# Substitutions in a minibinder against a Psychroflexus nucleoid-associated protein

The target is nucleoid-associated protein SAMN04488027_10875 from Psychroflexus.

Target sequence: MFGDMMGMMNKIKETQAKVEETKKRLETVTLLEKSNDELLTVKITANREIKSIEIDDELLQDKEQLEDYLILTINKAIKKAGEVNEAEISAVAKDGLPDIPGLTS

Starting binder sequence: HRLSREELSERFDELFDEYERLAEAVERAEASGGSPERLAELEFLLSEGEKEAIELFAVIIAQARQ

Co-folded model of the target and the binder:
Amino acid sequence: MFGDMMGMMNKIKETQAKVEETKKRLETVTLLEKSNDELLTVKITANREIKSIEIDDELLQDKEQLEDYLILTINKAIKKAGEVNEAEISAVAKDGLPDIPGLTS
Amino acid sequence: HRLSREELSERFDELFDEYERLAEAVERAEASGGSPERLAELEFLLSEGEKEAIELFAVIIAQARQ
Repeated sequence: MFGDMMGMMNKIKETQAKVEETKKRLETVTLLEKSNDELLTVKITANREIKSIEIDDELLQDKEQLEDYLILTINKAIKKAGEVNEAEISAVAKDGLPDIPGLTS
Repeated sequence: HRLSREELSERFDELFDEYERLAEAVERAEASGGSPERLAELEFLLSEGEKEAIELFAVIIAQARQ
């Protein structure tokens, strides 16, 4: 079955363009991640760019506590942003080229 | 360091152009009654080109998902 050789190459090229378009859209998709007590809020894009950090004044009383909150909440935000990014890119790639192993994970 | 996503995209464009030229060479060889050995060589190169393009695209997707 070789009649589709240019067809597959064209489909790969089209899917690549859709992936790039999706990457740009994800720059504008934002997520909020908060500490359990909501004293710290991190706003991050699906491309892992932190847009803002809001810190309740209560956390300013203990520097080491604030540092621990930041590490935990920022790392959690990065993980969630990564999960959204991976899901969106994988969905686009799978829709375009469902027969390629490894594209879905 | 690995290639950037832009460099990988440029590499894919080069592979696409090479594949297209190979496909045209097959058409010309068939039209002129080219040797069976030459046609087999061209078809093998087309198959290898498709494999390389698929592998490169998988790398592009894996990098995009970072």

All structures and binding outcomes here are computed predictions, not measurements.

## Glu50Leu

As a result of Glu50Leu, predicted affinity is essentially neither gained nor lost. Glu50 rests against target Met8, and leucine also reaches Met5 and Met9. Elsewhere, the hydrogen bond to target Gln16 and some packing against Met6 disappear, which may offset the gain. The starting design remains the parent sequence.

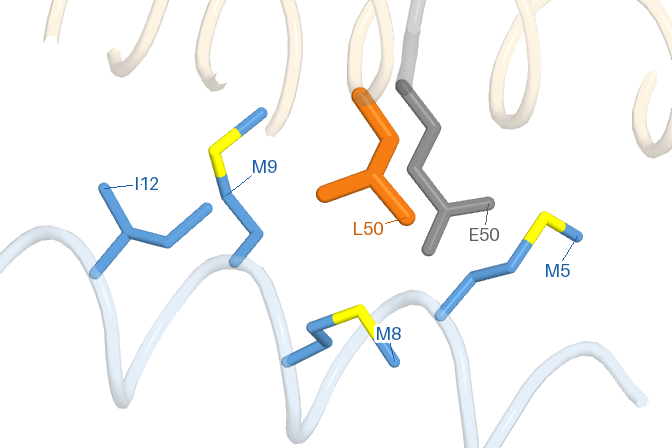
Glu50Leu, with the old side chain gray, the new one orange, and target Met5, Met8, Met9 and Ile12 blue. These views use one predicted model apiece and draw its polar contacts as dashes; the discussion ignores those that don't recur across predictions.

## Tyr19Phe, Ile54Leu and Arg65Ala

Put simply, Tyr19Phe, Ile54Leu and Arg65Ala are predicted to make the binder stick less tightly. Phe19 keeps tyrosine's methionine contacts, and Leu54 adds target Ile12. Ala65 gives up arginine's salt bridge to target Glu86 and hydrogen bonds to Ser90 and the Leu103 backbone, a plausible cause that this variant does not isolate. The parent sequence stays.

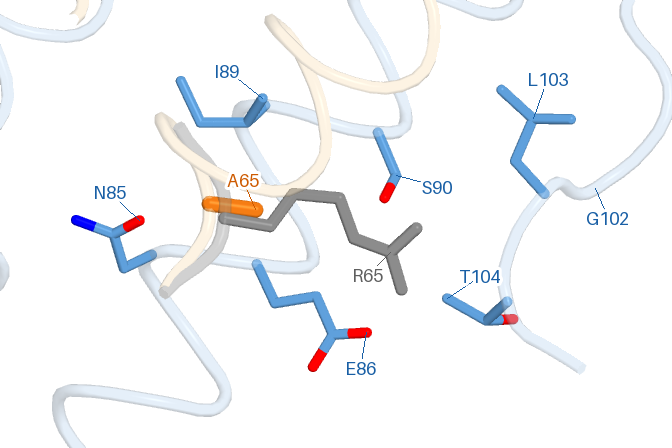
Arg65Ala beside target Glu86, Ile89, Ser90 and Leu103.

## Ser9Asn, Glu20Gln and Ala23Val

The Ser9Asn, Glu20Gln and Ala23Val changes help predicted binding. Asn9 keeps serine's hydrogen bond to target Gln16 and adds one to target Glu20. Binder Gln20 stays against target Met6, while Val23 reaches target Met5 and Met6, where alanine has no steady contact. Both polar and nonpolar gains may contribute, and all three substitutions carry forward.

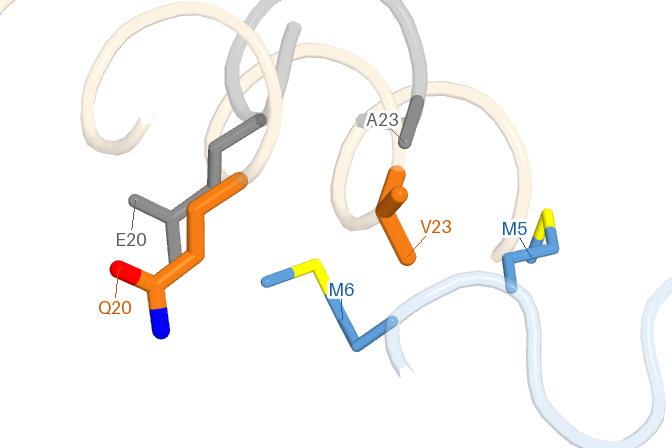
Ala23Val and Glu20Gln beside target Met5 and Met6.

## Phe16Glu, Gln20Met and Ile54Met

As a result of Phe16Glu, Gln20Met and Ile54Met, much predicted affinity is lost. Glu16 forms a salt bridge with target Lys13 but loses the ring's contact with Met6. Binder Met20 still touches target Met6, binder Met54 adds target Met8 and Pro98, and the binder shifts position. A charge beside the target's methionines may be costly, though the substitutions are not separated. None is kept.

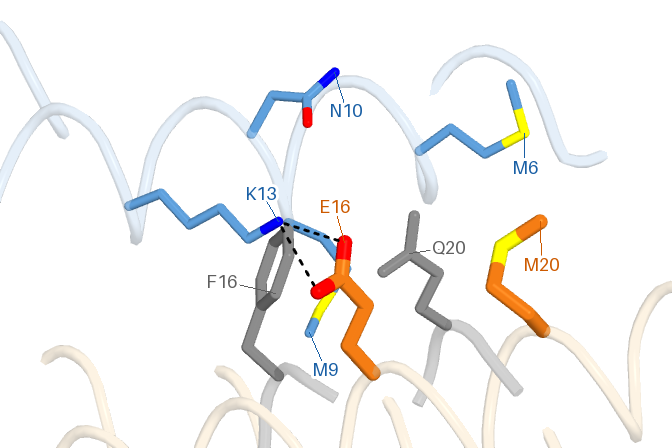
Phe16Glu and Gln20Met beside target Met6, Met9 and Lys13.

## Val23Thr, Ala53Lys and Ile61Tyr

In short, Val23Thr, Ala53Lys and Ile61Tyr are expected to make the binder hold far less tightly. No reliable bound arrangement emerges. In the parent sequence, Val23 meets target Met5 and Met6, Ala53 meets target Met9, and Ile61 meets target Val19, Ala93 and Leu103. Polarity, charge or bulk may suit these nonpolar sites poorly. The variant is dropped.

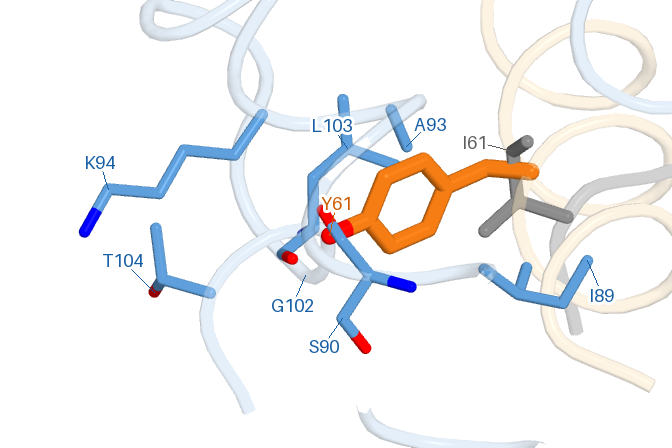
Ile61Tyr overlaid on the parent's pose, near target Ile89, Ala93 and Leu103.

## Phe12Leu, Ile61Val and Arg65Gln

The Phe12Leu, Ile61Val and Arg65Gln changes help modelled binding. Leu12 retains only target Ile12 and Gln16, and Val61 loses target Val19. Gln65 gives up the salt bridge to target Glu86 but hydrogen-bonds to that residue's backbone and, through its own backbone, to target Arg48. Smaller side chains may let the helices settle better, although none can be credited alone. This becomes the parent sequence.

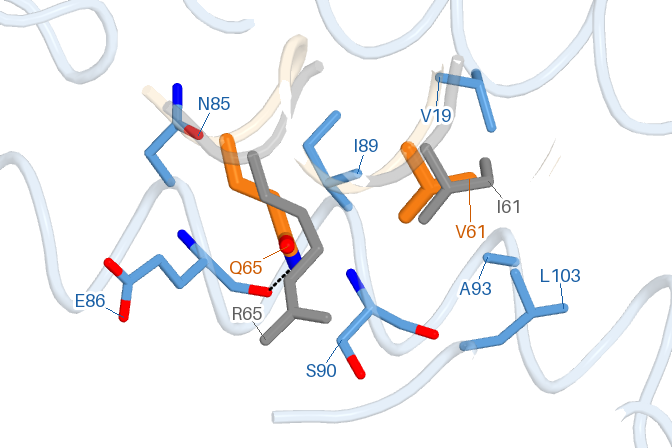
Arg65Gln and Ile61Val near target Glu86, Ile89, Ala93 and Leu103.

## Tyr19Phe

As a result of Tyr19Phe alone, predicted affinity stays about level. Removing the hydroxyl removes a hydrogen bond to the backbone of target Met5, but the ring lies against Met5, Met6 and Met9. The ring therefore seems to matter more than the hydroxyl. Tyr19 stays.

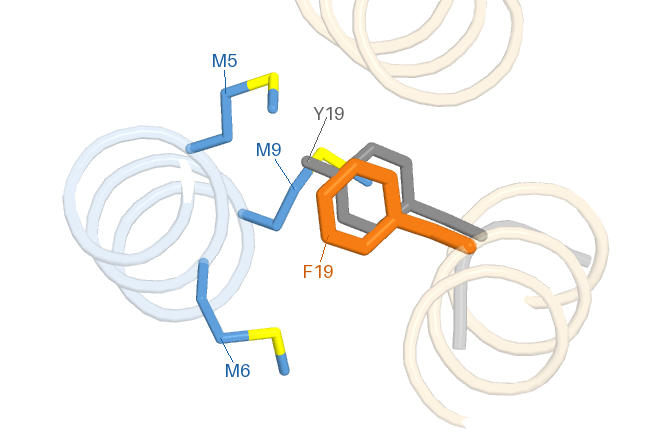
Tyr19Phe beside target Met5, Met6 and Met9.

## Lys51Arg

Put simply, Lys51Arg is predicted to leave the binder sticking much as before. Neither side chain contacts the target steadily, and the charge is conserved, which probably explains the result. Lys51 is retained.

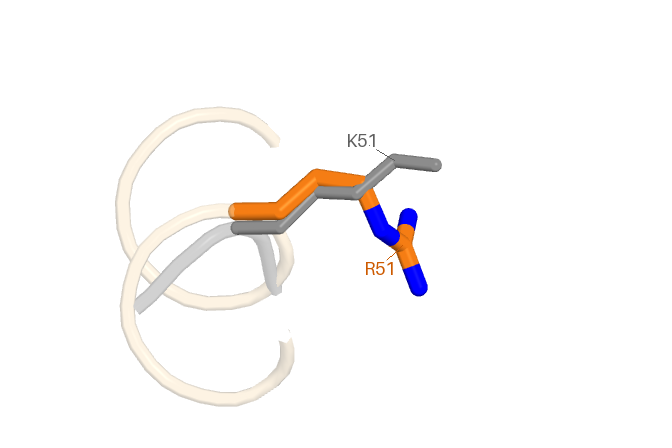
Lys51Arg, with no target residue near enough to draw.

## Asn9Tyr, Leu39Phe and Gln65Glu

The Asn9Tyr, Leu39Phe and Gln65Glu changes badly hurt predicted binding. The complex cannot be modelled with confidence, so only the old contacts offer clues. Leu39 has no steady partner, but Asn9 hydrogen-bonds to target Gln16 and Glu20, which tyrosine may be unable to do. Glu65 could also repel target Glu86. The parent sequence stands.

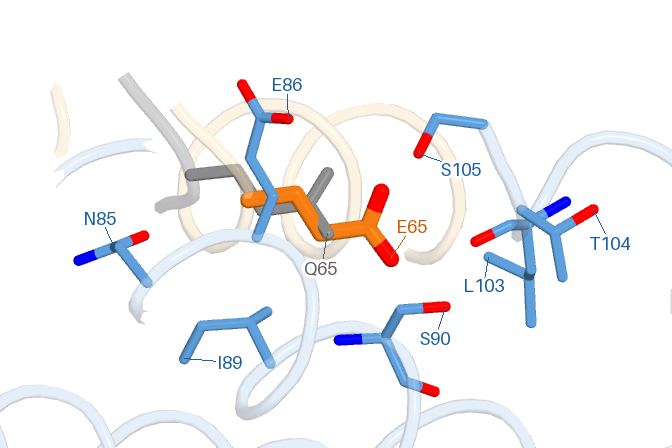
Gln65Glu overlaid on the parent's pose, near target Glu86, Ile89 and Ser90.

## Gln65His

As a result of Gln65His, computed affinity falls sharply. Histidine keeps contact with target Arg48, Glu86 and Ile89, and trades the hydrogen bond to the Glu86 backbone for one to Ser90. So modest an exchange does not explain the size of the loss. Gln65 stays.

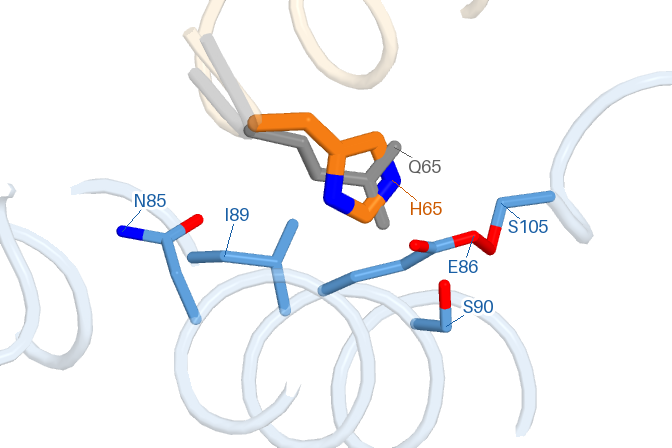
Gln65His beside target Glu86, Ile89 and Ser90.

## Glu18Arg, Tyr19Phe and Ala64Met

In plain terms, Glu18Arg, Tyr19Phe and Ala64Met make the predicted grip far looser. The binder finds no dependable placement. Tyr19Phe is about neutral alone, and Glu18 has no steady target contact. Suspicion therefore falls, without proof, on added bulk at position 64, whose backbone hydrogen-bonds to target Lys23 in the parent. All three are discarded.

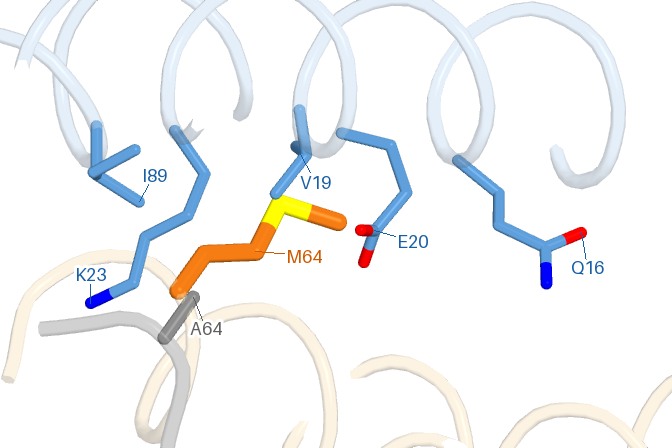
Ala64Met overlaid on the parent's pose, near target Val19, Lys23 and Ile89.

## Val26Gly

The Val26Gly change helps predicted binding. Valine lies against target Phe2 and Met5, whereas glycine only grazes Phe2. Binder Val23 switches from target Met5 to Phe2, binder Leu39 also reaches Phe2, and binder Tyr19 gains packing against Met5. Removing the side chain may give the target's ring room to nestle between the helices. Gly26 carries forward.

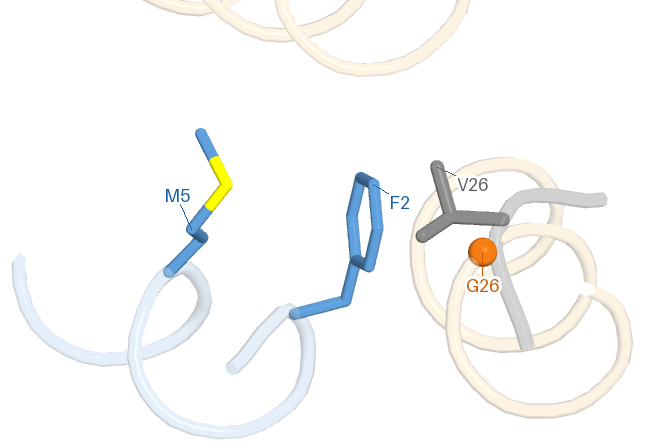
Val26Gly beside target Phe2 and Met5.

## Ala64Ile

As a result of Ala64Ile, predicted affinity is lost. Isoleucine touches target Lys23 and Ile89, but the backbone hydrogen bond to Lys23 disappears, and binder Ile54 and Phe57 lose target Ile100 and Leu103, respectively. Extra bulk may displace the helix, which would also fit the Ala64Met variant. Ala64 stays.

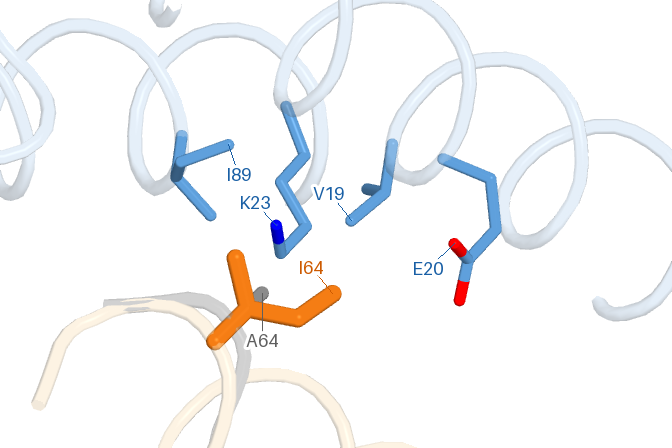
Ala64Ile beside target Val19, Lys23 and Ile89.

## Arg5Phe

Put simply, Arg5Phe is predicted to make the binder stick more tightly. Arginine forms a salt bridge with target Glu20 but sits near the likewise positive Lys23. Phenylalanine lies against both and also reaches target Val19. Added nonpolar contact and relief of repulsion apparently outweigh the lost bridge. Phe5 joins the parent sequence.

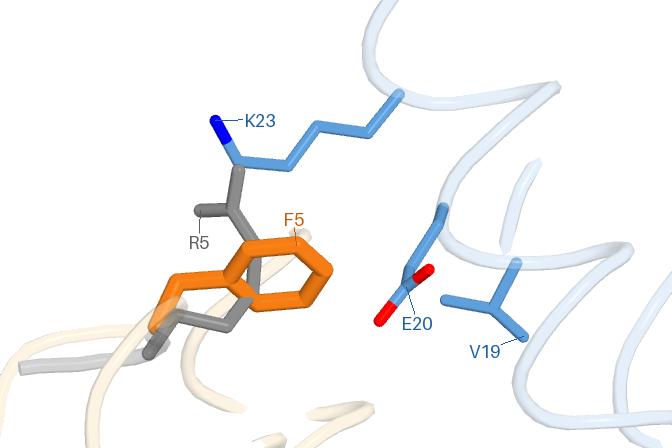
Arg5Phe beside target Val19, Glu20 and Lys23.

## Tyr19Ile, Gly26Tyr and Gln65Asn

The Tyr19Ile, Gly26Tyr and Gln65Asn changes greatly hurt modelled binding. Ile19 scarcely reaches the target methionines that tyrosine covers. Tyr26 meets target Met1 and Phe2 but restores bulk where removing it is favored. The shorter Asn65 loses target Ile89 and the hydrogen bonds to Glu86 and Ser90. Each could contribute, and none is kept.

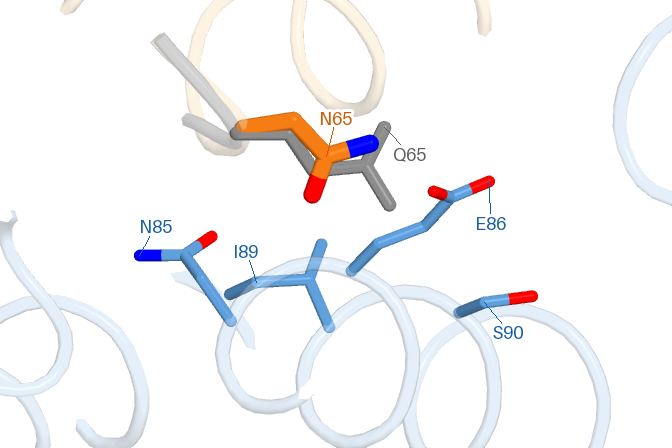
Gln65Asn beside target Glu86, Ile89 and Ser90.

## Phe5Asp

As a result of Phe5Asp, expected affinity drops. Aspartate gains a salt bridge to target Lys23 but gives up the ring's packing across Val19, Glu20 and Lys23. With both arginine and aspartate trailing phenylalanine, this site seems to reward nonpolar coverage over charge pairing. Phe5 remains.

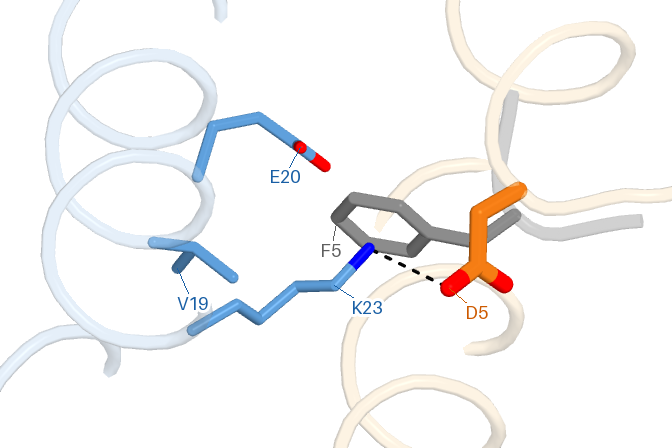
Phe5Asp beside target Val19, Glu20 and Lys23.

## Phe57Met

In short, Phe57Met is predicted to leave the binder holding about as tightly as before. Methionine keeps target Ile12, Thr15, Gln16, Val19 and Leu97, losing Ala93 and Leu103 while gaining Ile100. A flexible hydrophobic chain seems able to stand in for the ring. The parent sequence keeps Phe57.

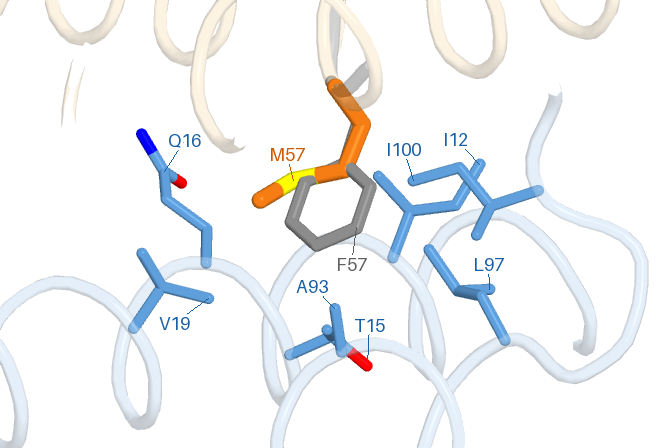
Phe57Met among target Ile12, Thr15, Val19, Leu97 and Ile100.

## The resulting design

The best design combines Arg5Phe, Ser9Asn, Phe12Leu, Glu20Gln, Ala23Val, Val26Gly, Ile61Val and Arg65Gln. It is predicted to bind far better than the start, with a confidently modelled interface.

Final sequence: HRLSFEELNERLDELFDEYQRLVEAGERAEASGGSPERLAELEFLLSEGEKEAIELFAVIVAQAQQ

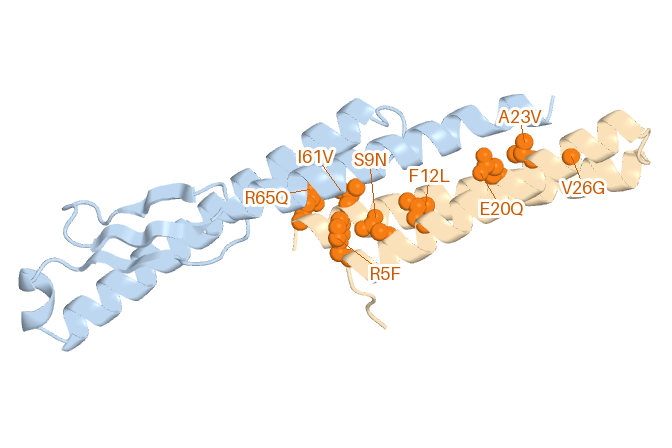
The final complex, with the target pale blue, the binder pale orange, and side chains that differ from the start as orange spheres.

## What this target wants from a binder

The predictions favor hydrophobic cover for target Met5, Met6 and Met9, supplied by aromatic rings at binder positions 16 and 19, with Val23 and Ala53 alongside. Glycine is favored at position 26, probably leaving room for target Phe2 among binder Val23, Leu39, Leu42 and Leu46. Position 57 takes a large hydrophobe, either phenylalanine or methionine, supported by Leu12, Ile54 and Val61. At position 5, phenylalanine is preferred to either charged residue tried.

The favored polar contacts come from binder Asn9, facing target Gln16 and Glu20, and binder Gln65, facing target Arg48, Glu86 and Ser90.

The predictions argue against histidine at position 65 and against enlarging Ala64. Less certainly, because they appear only alongside other substitutions, they discourage charge at positions 16 and 53, loss of the ring at 19, tyrosine at 9, 26 or 61, and short or acidic residues at 65.